Antibody Fv design against a Planctomycetota protein-tyrosine-phosphatase

The target was a protein-tyrosine-phosphatase from Planctomycetota: MAADAVCALFVCEGNRHRSPTAEKLYSATPGVAARSAGLSSLARVELTEELLAWADVVFVMEARLEKLVRRRFVLGEKRLICLKIPDDYQFMQPELITVLTERLVPHLGEPK

The starting Fv had these heavy (HC) and light (LC) chains, each numbered sequentially: VH: EVTLKESGPALVKPTQTLTLTCTFSGFSFDIFLIVFGWIRQPPGKALEWLANIRNPYRKAYNPSLKNRLTISKDTSKNQVVLTMTNMDPVDTATYYCARLLRGSLAVWGQGTMVTVSS VL: DIQMTQSPSSLSASVGDRVTITCLASEDIRNYLAWYQQKPGKAPKLLIYAADNLESGVPSRFSGSGSGTDYTLTISSLQPEDFATYYCQQGATPYITFGGGTKVEIK

The predicted pose of the binder on its target:
Amino acid sequence: MAADAVCALFVCEGNRHRSPTAEKLYSATPGVAARSAGLSSLARVELTEELLAWADVVFVMEARLEKLVRRRFVLGEKRLICLKIPDDYQFMQPELITVLTERLVPHLGEPK
Amino acid sequence: EVTLKESGPALVKPTQTLTLTCTFSGFSFDIFLIVFGWIRQPPGKALEWLANIRNPYRKAYNPSLKNRLTISKDTSKNQVVLTMTNMDPVDTATYYCARLLRGSLAVWGQGTMVTVSS
Amino acid sequence: DIQMTQSPSSLSASVGDRVTITCLASEDIRNYLAWYQQKPGKAPKLLIYAADNLESGVPSRFSGSGSGTDYTLTISSLQPEDFATYYCQQGATPYITFGGGTKVEIK
Repeated sequence: MAADAVCALFVCEGNRHRSPTAEKLYSATPGVAARSAGLSSLARVELTEELLAWADVVFVMEARLEKLVRRRFVLGEKRLICLKIPDDYQFMQPELITVLTERLVPHLGEPK
Repeated sequence: EVTLKESGPALVKPTQTLTLTCTFSGFSFDIFLIVFGWIRQPPGKALEWLANIRNPYRKAYNPSLKNRLTISKDTSKNQVVLTMTNMDPVDTATYYCARLLRGSLAVWGQGTMVTVSS
Repeated sequence: DIQMTQSPSSLSASVGDRVTITCLASEDIRNYLAWYQQKPGKAPKLLIYAADNLESGVPSRFSGSGSGTDYTLTISSLQPEDFATYYCQQGATPYITFGGGTKVEIK
């Protein structure tokens, strides 16, 4: 892994639409290692202590999910950022890609 | 654009501990994710990397010096601190802090000369 | 860790000359290679990042090339302000290493 690579973890409820779109958006981006998970017990990939330990920064889609992560896990100084993106989108929907890009570029730079 | 300035003692006696502070400003939105590093250069010699830090869980040290080095970052003070123990005259060098971006040291401080002698 | 072998250690050249400096990595560094210029008493200045990308504000006479373990910095037409020491650096791992430097002197 490059000297300044960022391990970015994206978290939504089910890990089916919002967080997998963010992961795919950054999957080919130099300097970013992207993964995603969900907080639901029925999530495609459930959020774990191991995923949180891997992450340099965690992006959660909603304030409710941020509160849930902070209650369920010991984060210490882990960086947690709320993107404020509602559960109104499908996987890879163009409008979702647009809002994700707008909210993530200040933190991760332009996706490739 | 982030700017960097090193500060610390100009003279240190052998066996003492050196503490260097890098103060940064002109910030990006996400200082927590910015990687800072320390590099030194003995007079007339090549550059030598010492340590990098992104956050408390993501640090790296030059393996030949790791027992002597500690790096920390305080984002509330806009500072990165390097501590190097058991200083020796061979450690006389200019010490730089720098910002790492895309695998490269994109922004450098002006450097601070540290002389180690009795 | 990854060792960087930079050659030559010094060279003499005239204004207008084409100058080539080489860096060899001990293992594949996947184009995570930077080039720096350093003048006496000054901090190094980034010239090239990711093997072949010119840093903003750097003159187009500077270029980088190479891949894998072999990398080259070229100055197409040396100018008076280019007499300096040049360093390569790999960033392919968390453990950064520099080449030994190349001093470019006036002939």

All structures and binding outcomes here were predicted by computation, not measured.

The first trial combined HC L33K and R58G. HC Leu33 had rested against target Val57 and His107, while HC Arg58 had formed a salt bridge with target Asp56 and a hydrogen bond to the target's Trp54 backbone. Following these substitutions, the target was predicted to be bound worse than by the starting design. No reliable pose emerged; placing charge at a nonpolar contact or losing the salt bridge could have been responsible.

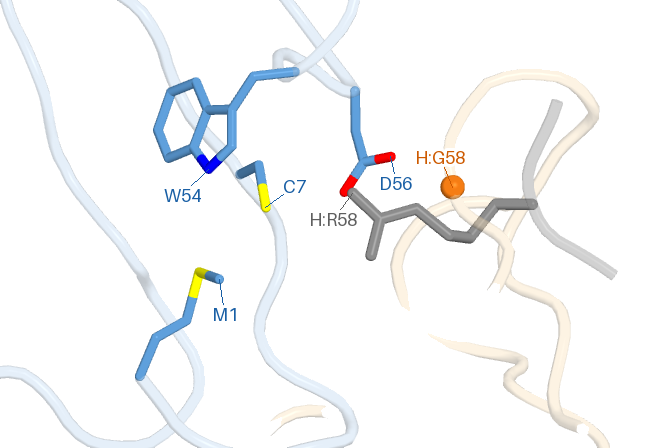
HC R58G is shown near target Trp54 and Asp56, with the old side chain gray, the new one orange and target residues blue. These views use one predicted model apiece and draw its polar contacts as dashes; the text counts only contacts that most of the models share.

The second trial made HC N55T and Y57G. HC Asn55 had grazed target Asp56, and HC Tyr57 had lain against target Glu77, hydrogen-bonding to its backbone. The variant behaved in the model about like the running best and was not kept. Neither new residue held a steady contact, suggesting that the old contacts were dispensable here.

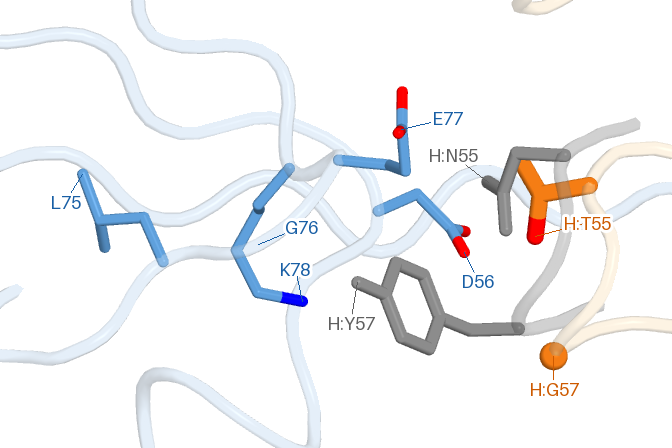
HC N55T and Y57G are shown with target Asp56 and Glu77.

The third trial introduced HC R54W and R58W. Both arginines had paired with target Asp56, and HC Arg54 had also touched target Val6 and hydrogen-bonded to the target backbone at Asp4 and Ala5. The predicted affinity trailed that of the running best. The variant could not be placed reliably, plausibly because bulky, neutral rings could not replace charge pairing around the aspartate.

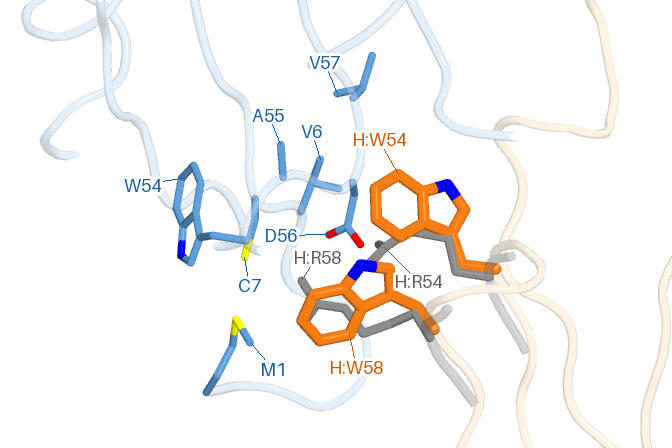
HC R54W and R58W are overlaid on the earlier pose near target Val6, Trp54 and Asp56.

The fourth trial tested HC F32L, where the phenylalanine had leaned on target Arg79. With this substitution, modelled binding held roughly steady, and the starting design stayed. Leucine only brushed target Arg79. Elsewhere, contacts with target His107 and Glu77 were lost while others formed with target Asp56, perhaps in compensation.

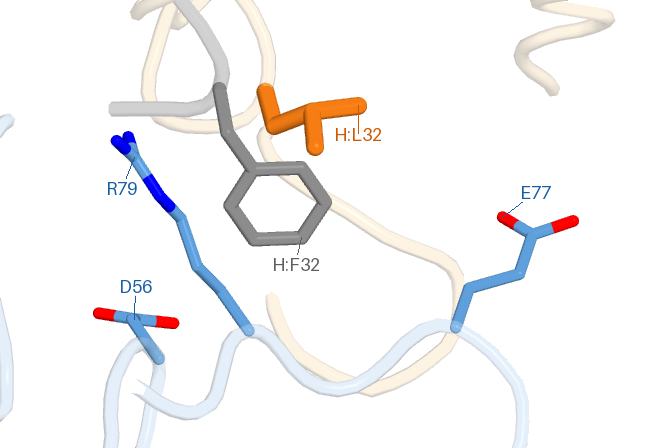
HC F32L is shown with target Asp56, Glu77 and Arg79.

The fifth trial paired HC D30N with L100V. HC Asp30 had made a salt bridge to target Arg79 and a hydrogen bond to target His107; HC Leu100 had touched target Ala3 and Asp4. The predicted interaction was strengthened, and both substitutions were carried forward. HC Asn30 kept the hydrogen bond, packed against the same histidine and bonded to the target's Pro106 backbone, while HC Val100 retained only target Asp4. HC Phe32 now also reached target Val57 and Ile81. Better seating of that loop may have helped, although neither substitution was isolated.

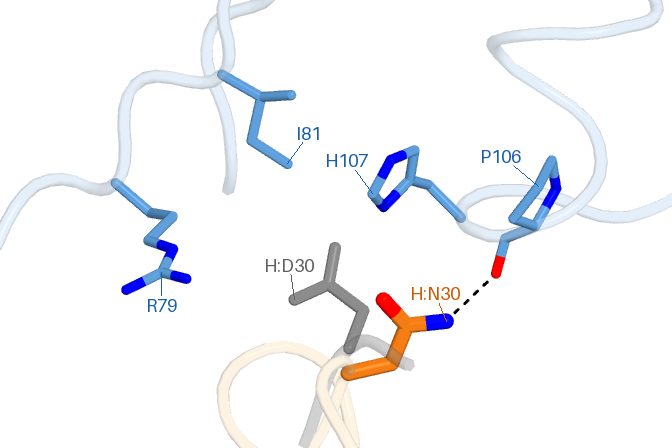
HC D30N is shown with target Arg79, Pro106 and His107.

The sixth trial made HC R102K and LC A92Y. The HC Arg102 backbone had hydrogen-bonded to target Asp4, and LC Ala92 had skimmed target Met1 and Ala2. The pair was expected to weaken the complex and was dropped. Lysine kept the backbone bond, and tyrosine made only glancing contacts. The cost may have been indirect, since LC Thr93 lost a backbone bond to target Ala3 and HC Phe32 left target Ile81.

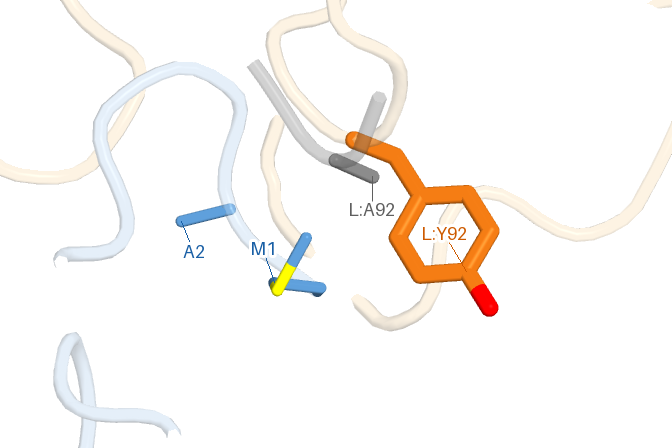
LC A92Y is shown with target Met1 and Ala2.

The seventh trial repeated HC F32L, with the ring now lying against target Val57, Arg79 and Ile81. Following this substitution, the target was predicted to be bound far worse than by the running best. No dependable pose remained. A substitution tolerated earlier had become costly, probably because leucine could not cover the broader surface that the ring now occupied.

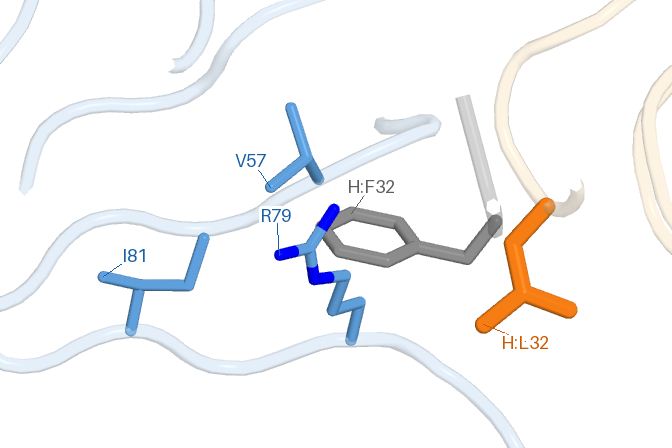
HC F32L is shown with target Val57, Arg79 and Ile81.

The eighth trial combined HC R58K and R102K. HC Arg58 had engaged target Asp56 and Trp54, and the HC Arg102 backbone had held target Asp4. The variant behaved in the model as a severely compromised binder, with no trustworthy pose. Charge was conserved, so arginine's reach and hydrogen-bonding geometry may have mattered, most plausibly at HC position 58.

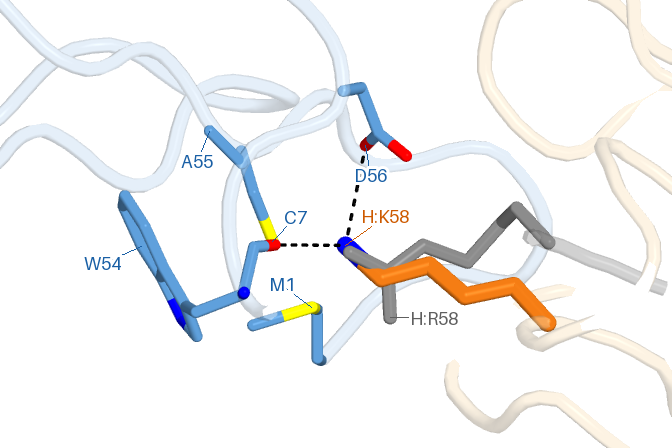
HC R58K is shown with target Trp54 and Asp56.

The ninth trial made HC N30D and Y57R, replacing residues that had hydrogen-bonded to target Pro106 and His107, and to target Glu77, respectively. The predicted affinity fell below that of the running best. HC Asp30 returned to target Arg79, HC Phe32 lost target Val57 and Ile81, and HC Arg57 sat near target Lys78. Poorer ring packing and repulsion between positive charges could both have contributed.

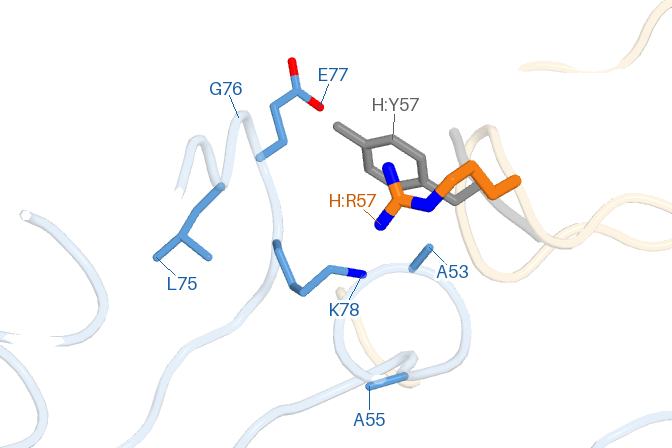
HC Y57R is shown with target Glu77 and Lys78.

The tenth trial introduced HC F32Y, HC V100L and LC Y32I. HC Phe32 had covered target Val57, Arg79 and Ile81, HC Val100 had touched target Asp4, and LC Tyr32 had rested on target Ala2. Together they gave tighter predicted binding, and all were kept. HC Tyr32 preserved the ring contacts and added a hydrogen bond to target His107. HC Leu100 regained target Ala3, HC Leu33 reached target Val6, and LC Ile32 only grazed target Ala2. The added bond was a plausible contributor, though not separable from the rest.

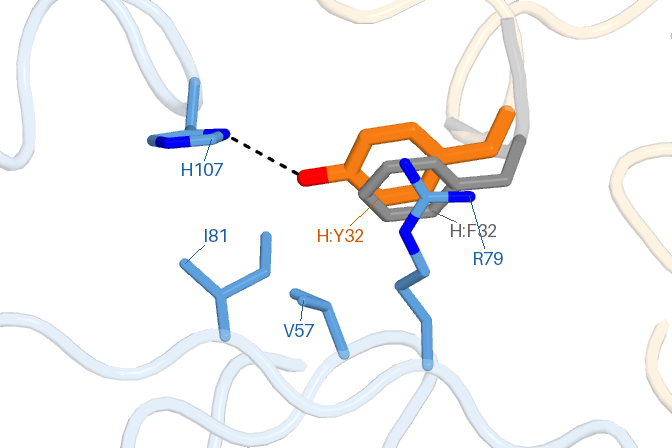
HC F32Y is shown with target Val57, Arg79, Ile81 and His107.

The eleventh trial made HC Y32F and R102N, at residues hydrogen-bonded to target His107 and Asp4, respectively. In this variant, the computed interaction was weakened. HC Asn102 kept the backbone bond, whereas HC Phe32 kept its packing but lost the bond to the histidine, and HC Leu33 left target Val6. The missing hydroxyl was the likelier cause.

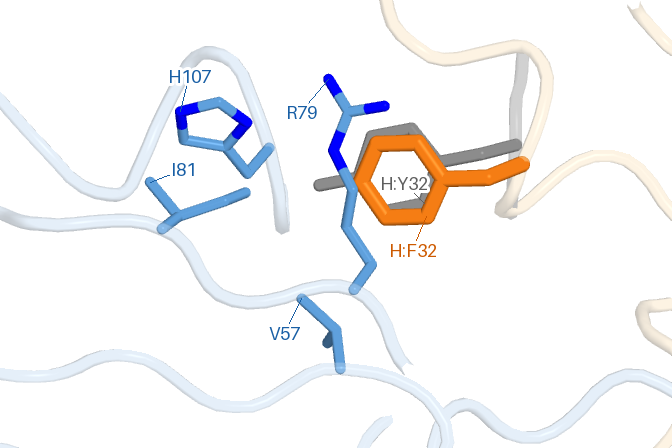
HC Y32F is shown with target Val57, Arg79, Ile81 and His107.

The twelfth trial tested LC A92F, where alanine had scarcely reached target Met1 and Ala2. The substitution was expected to strengthen the complex and was carried forward. The ring only brushed target Met1 and Ala3, but LC Pro94 settled against target Ala3 and HC Asn30 against target His107. Other contacts were lost, so the gain had no clear structural explanation.

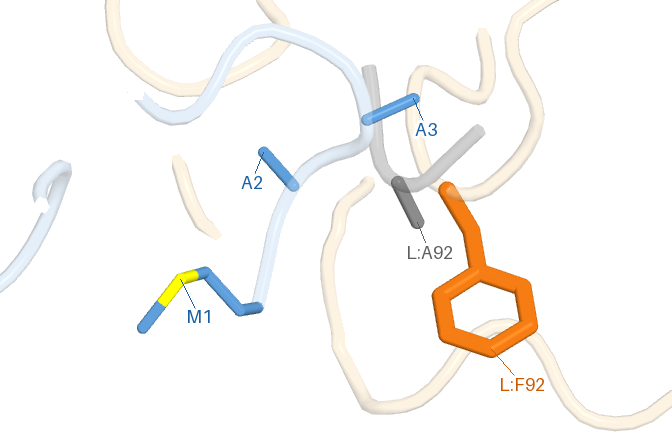
LC A92F is shown with target Met1, Ala2 and Ala3.

The thirteenth trial made LC I32W, where isoleucine had sat against target Ala2. Afterward, the target was predicted to be bound worse than by the running best. Tryptophan touched both target Met1 and Ala2, so the contacts did not explain the decline.

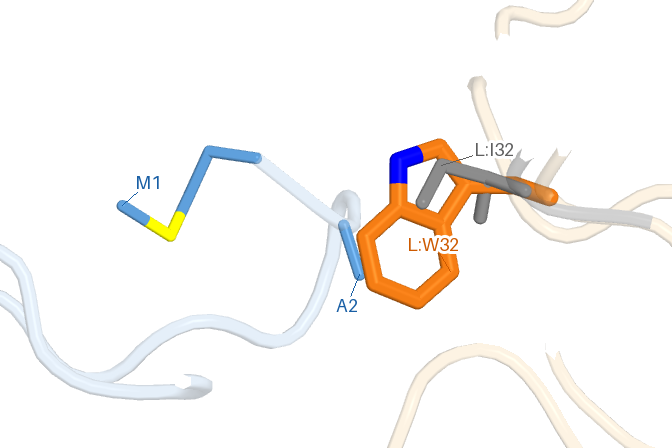
LC I32W is shown with target Met1 and Ala2.

The fourteenth trial combined HC Y32T and G103R. HC Tyr32 had engaged target Val57, Arg79 and His107, and the HC Gly103 backbone had bonded to target Asp4. The variant behaved in the model as a much poorer binder and had no reliable pose. Threonine probably could not replace the ring, and arginine may have crowded the backbone contact.

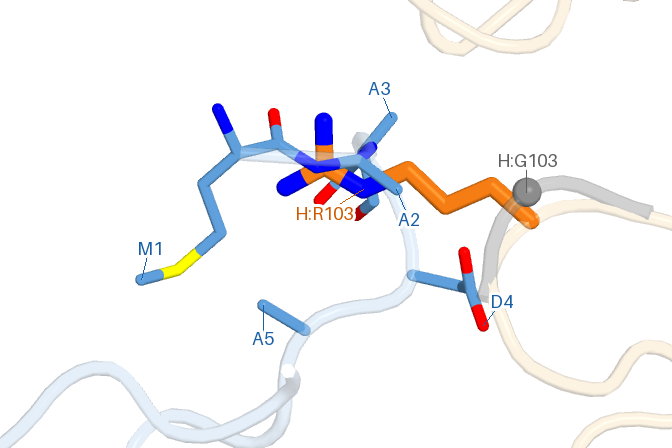
HC G103R is overlaid on the earlier pose near target Met1 through Ala5.

The fifteenth trial paired HC P56V with R102N. HC Pro56 had lightly touched target Glu77, and the HC Arg102 backbone had bonded to target Asp4. The predicted affinity exceeded that of the running best, and both substitutions were kept. HC Val56 packed against target Glu77, while HC Asn102 preserved the backbone bond. The added packing may have helped, but valine was never tested alone.

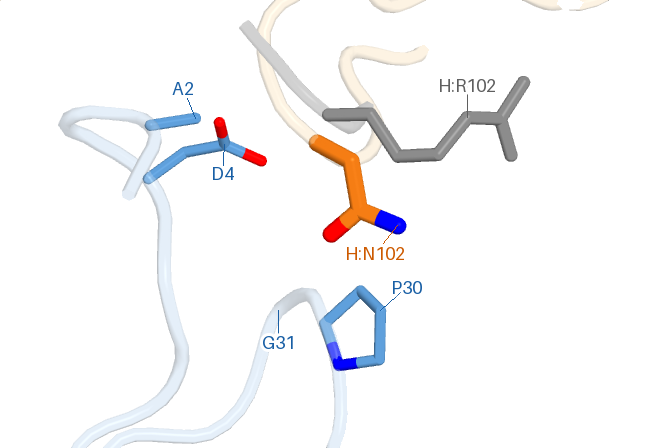
HC R102N is shown with target Ala2, Asp4, Pro30 and Gly31.

The overall best carried HC D30N, F32Y, P56V and R102N with LC Y32I and A92F, and was predicted to bind far better than the start: VH: EVTLKESGPALVKPTQTLTLTCTFSGFSFNIYLIVFGWIRQPPGKALEWLANIRNVYRKAYNPSLKNRLTISKDTSKNQVVLTMTNMDPVDTATYYCARLLNGSLAVWGQGTMVTVSS VL: DIQMTQSPSSLSASVGDRVTITCLASEDIRNILAWYQQKPGKAPKLLIYAADNLESGVPSRFSGSGSGTDYTLTISSLQPEDFATYYCQQGFTPYITFGGGTKVEIK

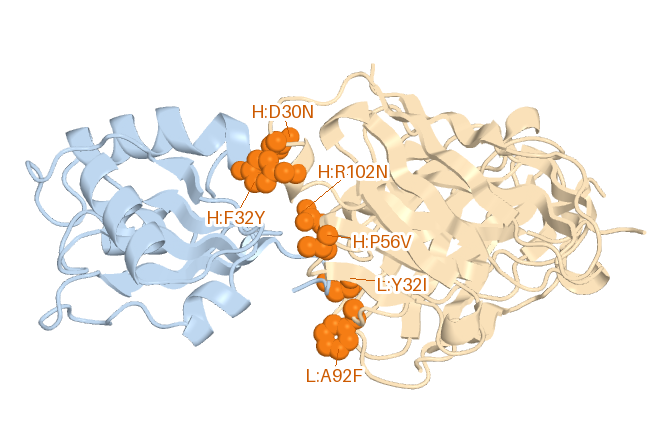
The final complex is shown with the target pale blue, the binder pale orange and side chains that differ from the start as orange spheres.

The predictions favored an aromatic ring at HC position 32, preferably tyrosine, lying across target Val57, Arg79 and Ile81 and hydrogen-bonding to target His107, with neutral HC Asn30 and nonpolar HC Leu33 beside it. They also favored keeping HC Arg54 and Arg58 around target Asp56. Target Asp4 was held by the backbone of HC positions 102 and 103, with asparagine and glycine in the best design, while leucine and valine each appeared in improved designs at HC position 100. Near the target's N-terminus, phenylalanine was preferred to alanine at LC position 92, and isoleucine to tryptophan at LC position 32.

The predictions argued against removing the HC position 32 ring once it was seated. On the less certain evidence of paired substitutions, they also disfavored replacing HC Arg54 or Arg58, even with lysine at the latter, and placing aspartate at HC position 30, lysine at HC positions 33 or 102, arginine at HC positions 57 or 103, or tyrosine at LC position 92.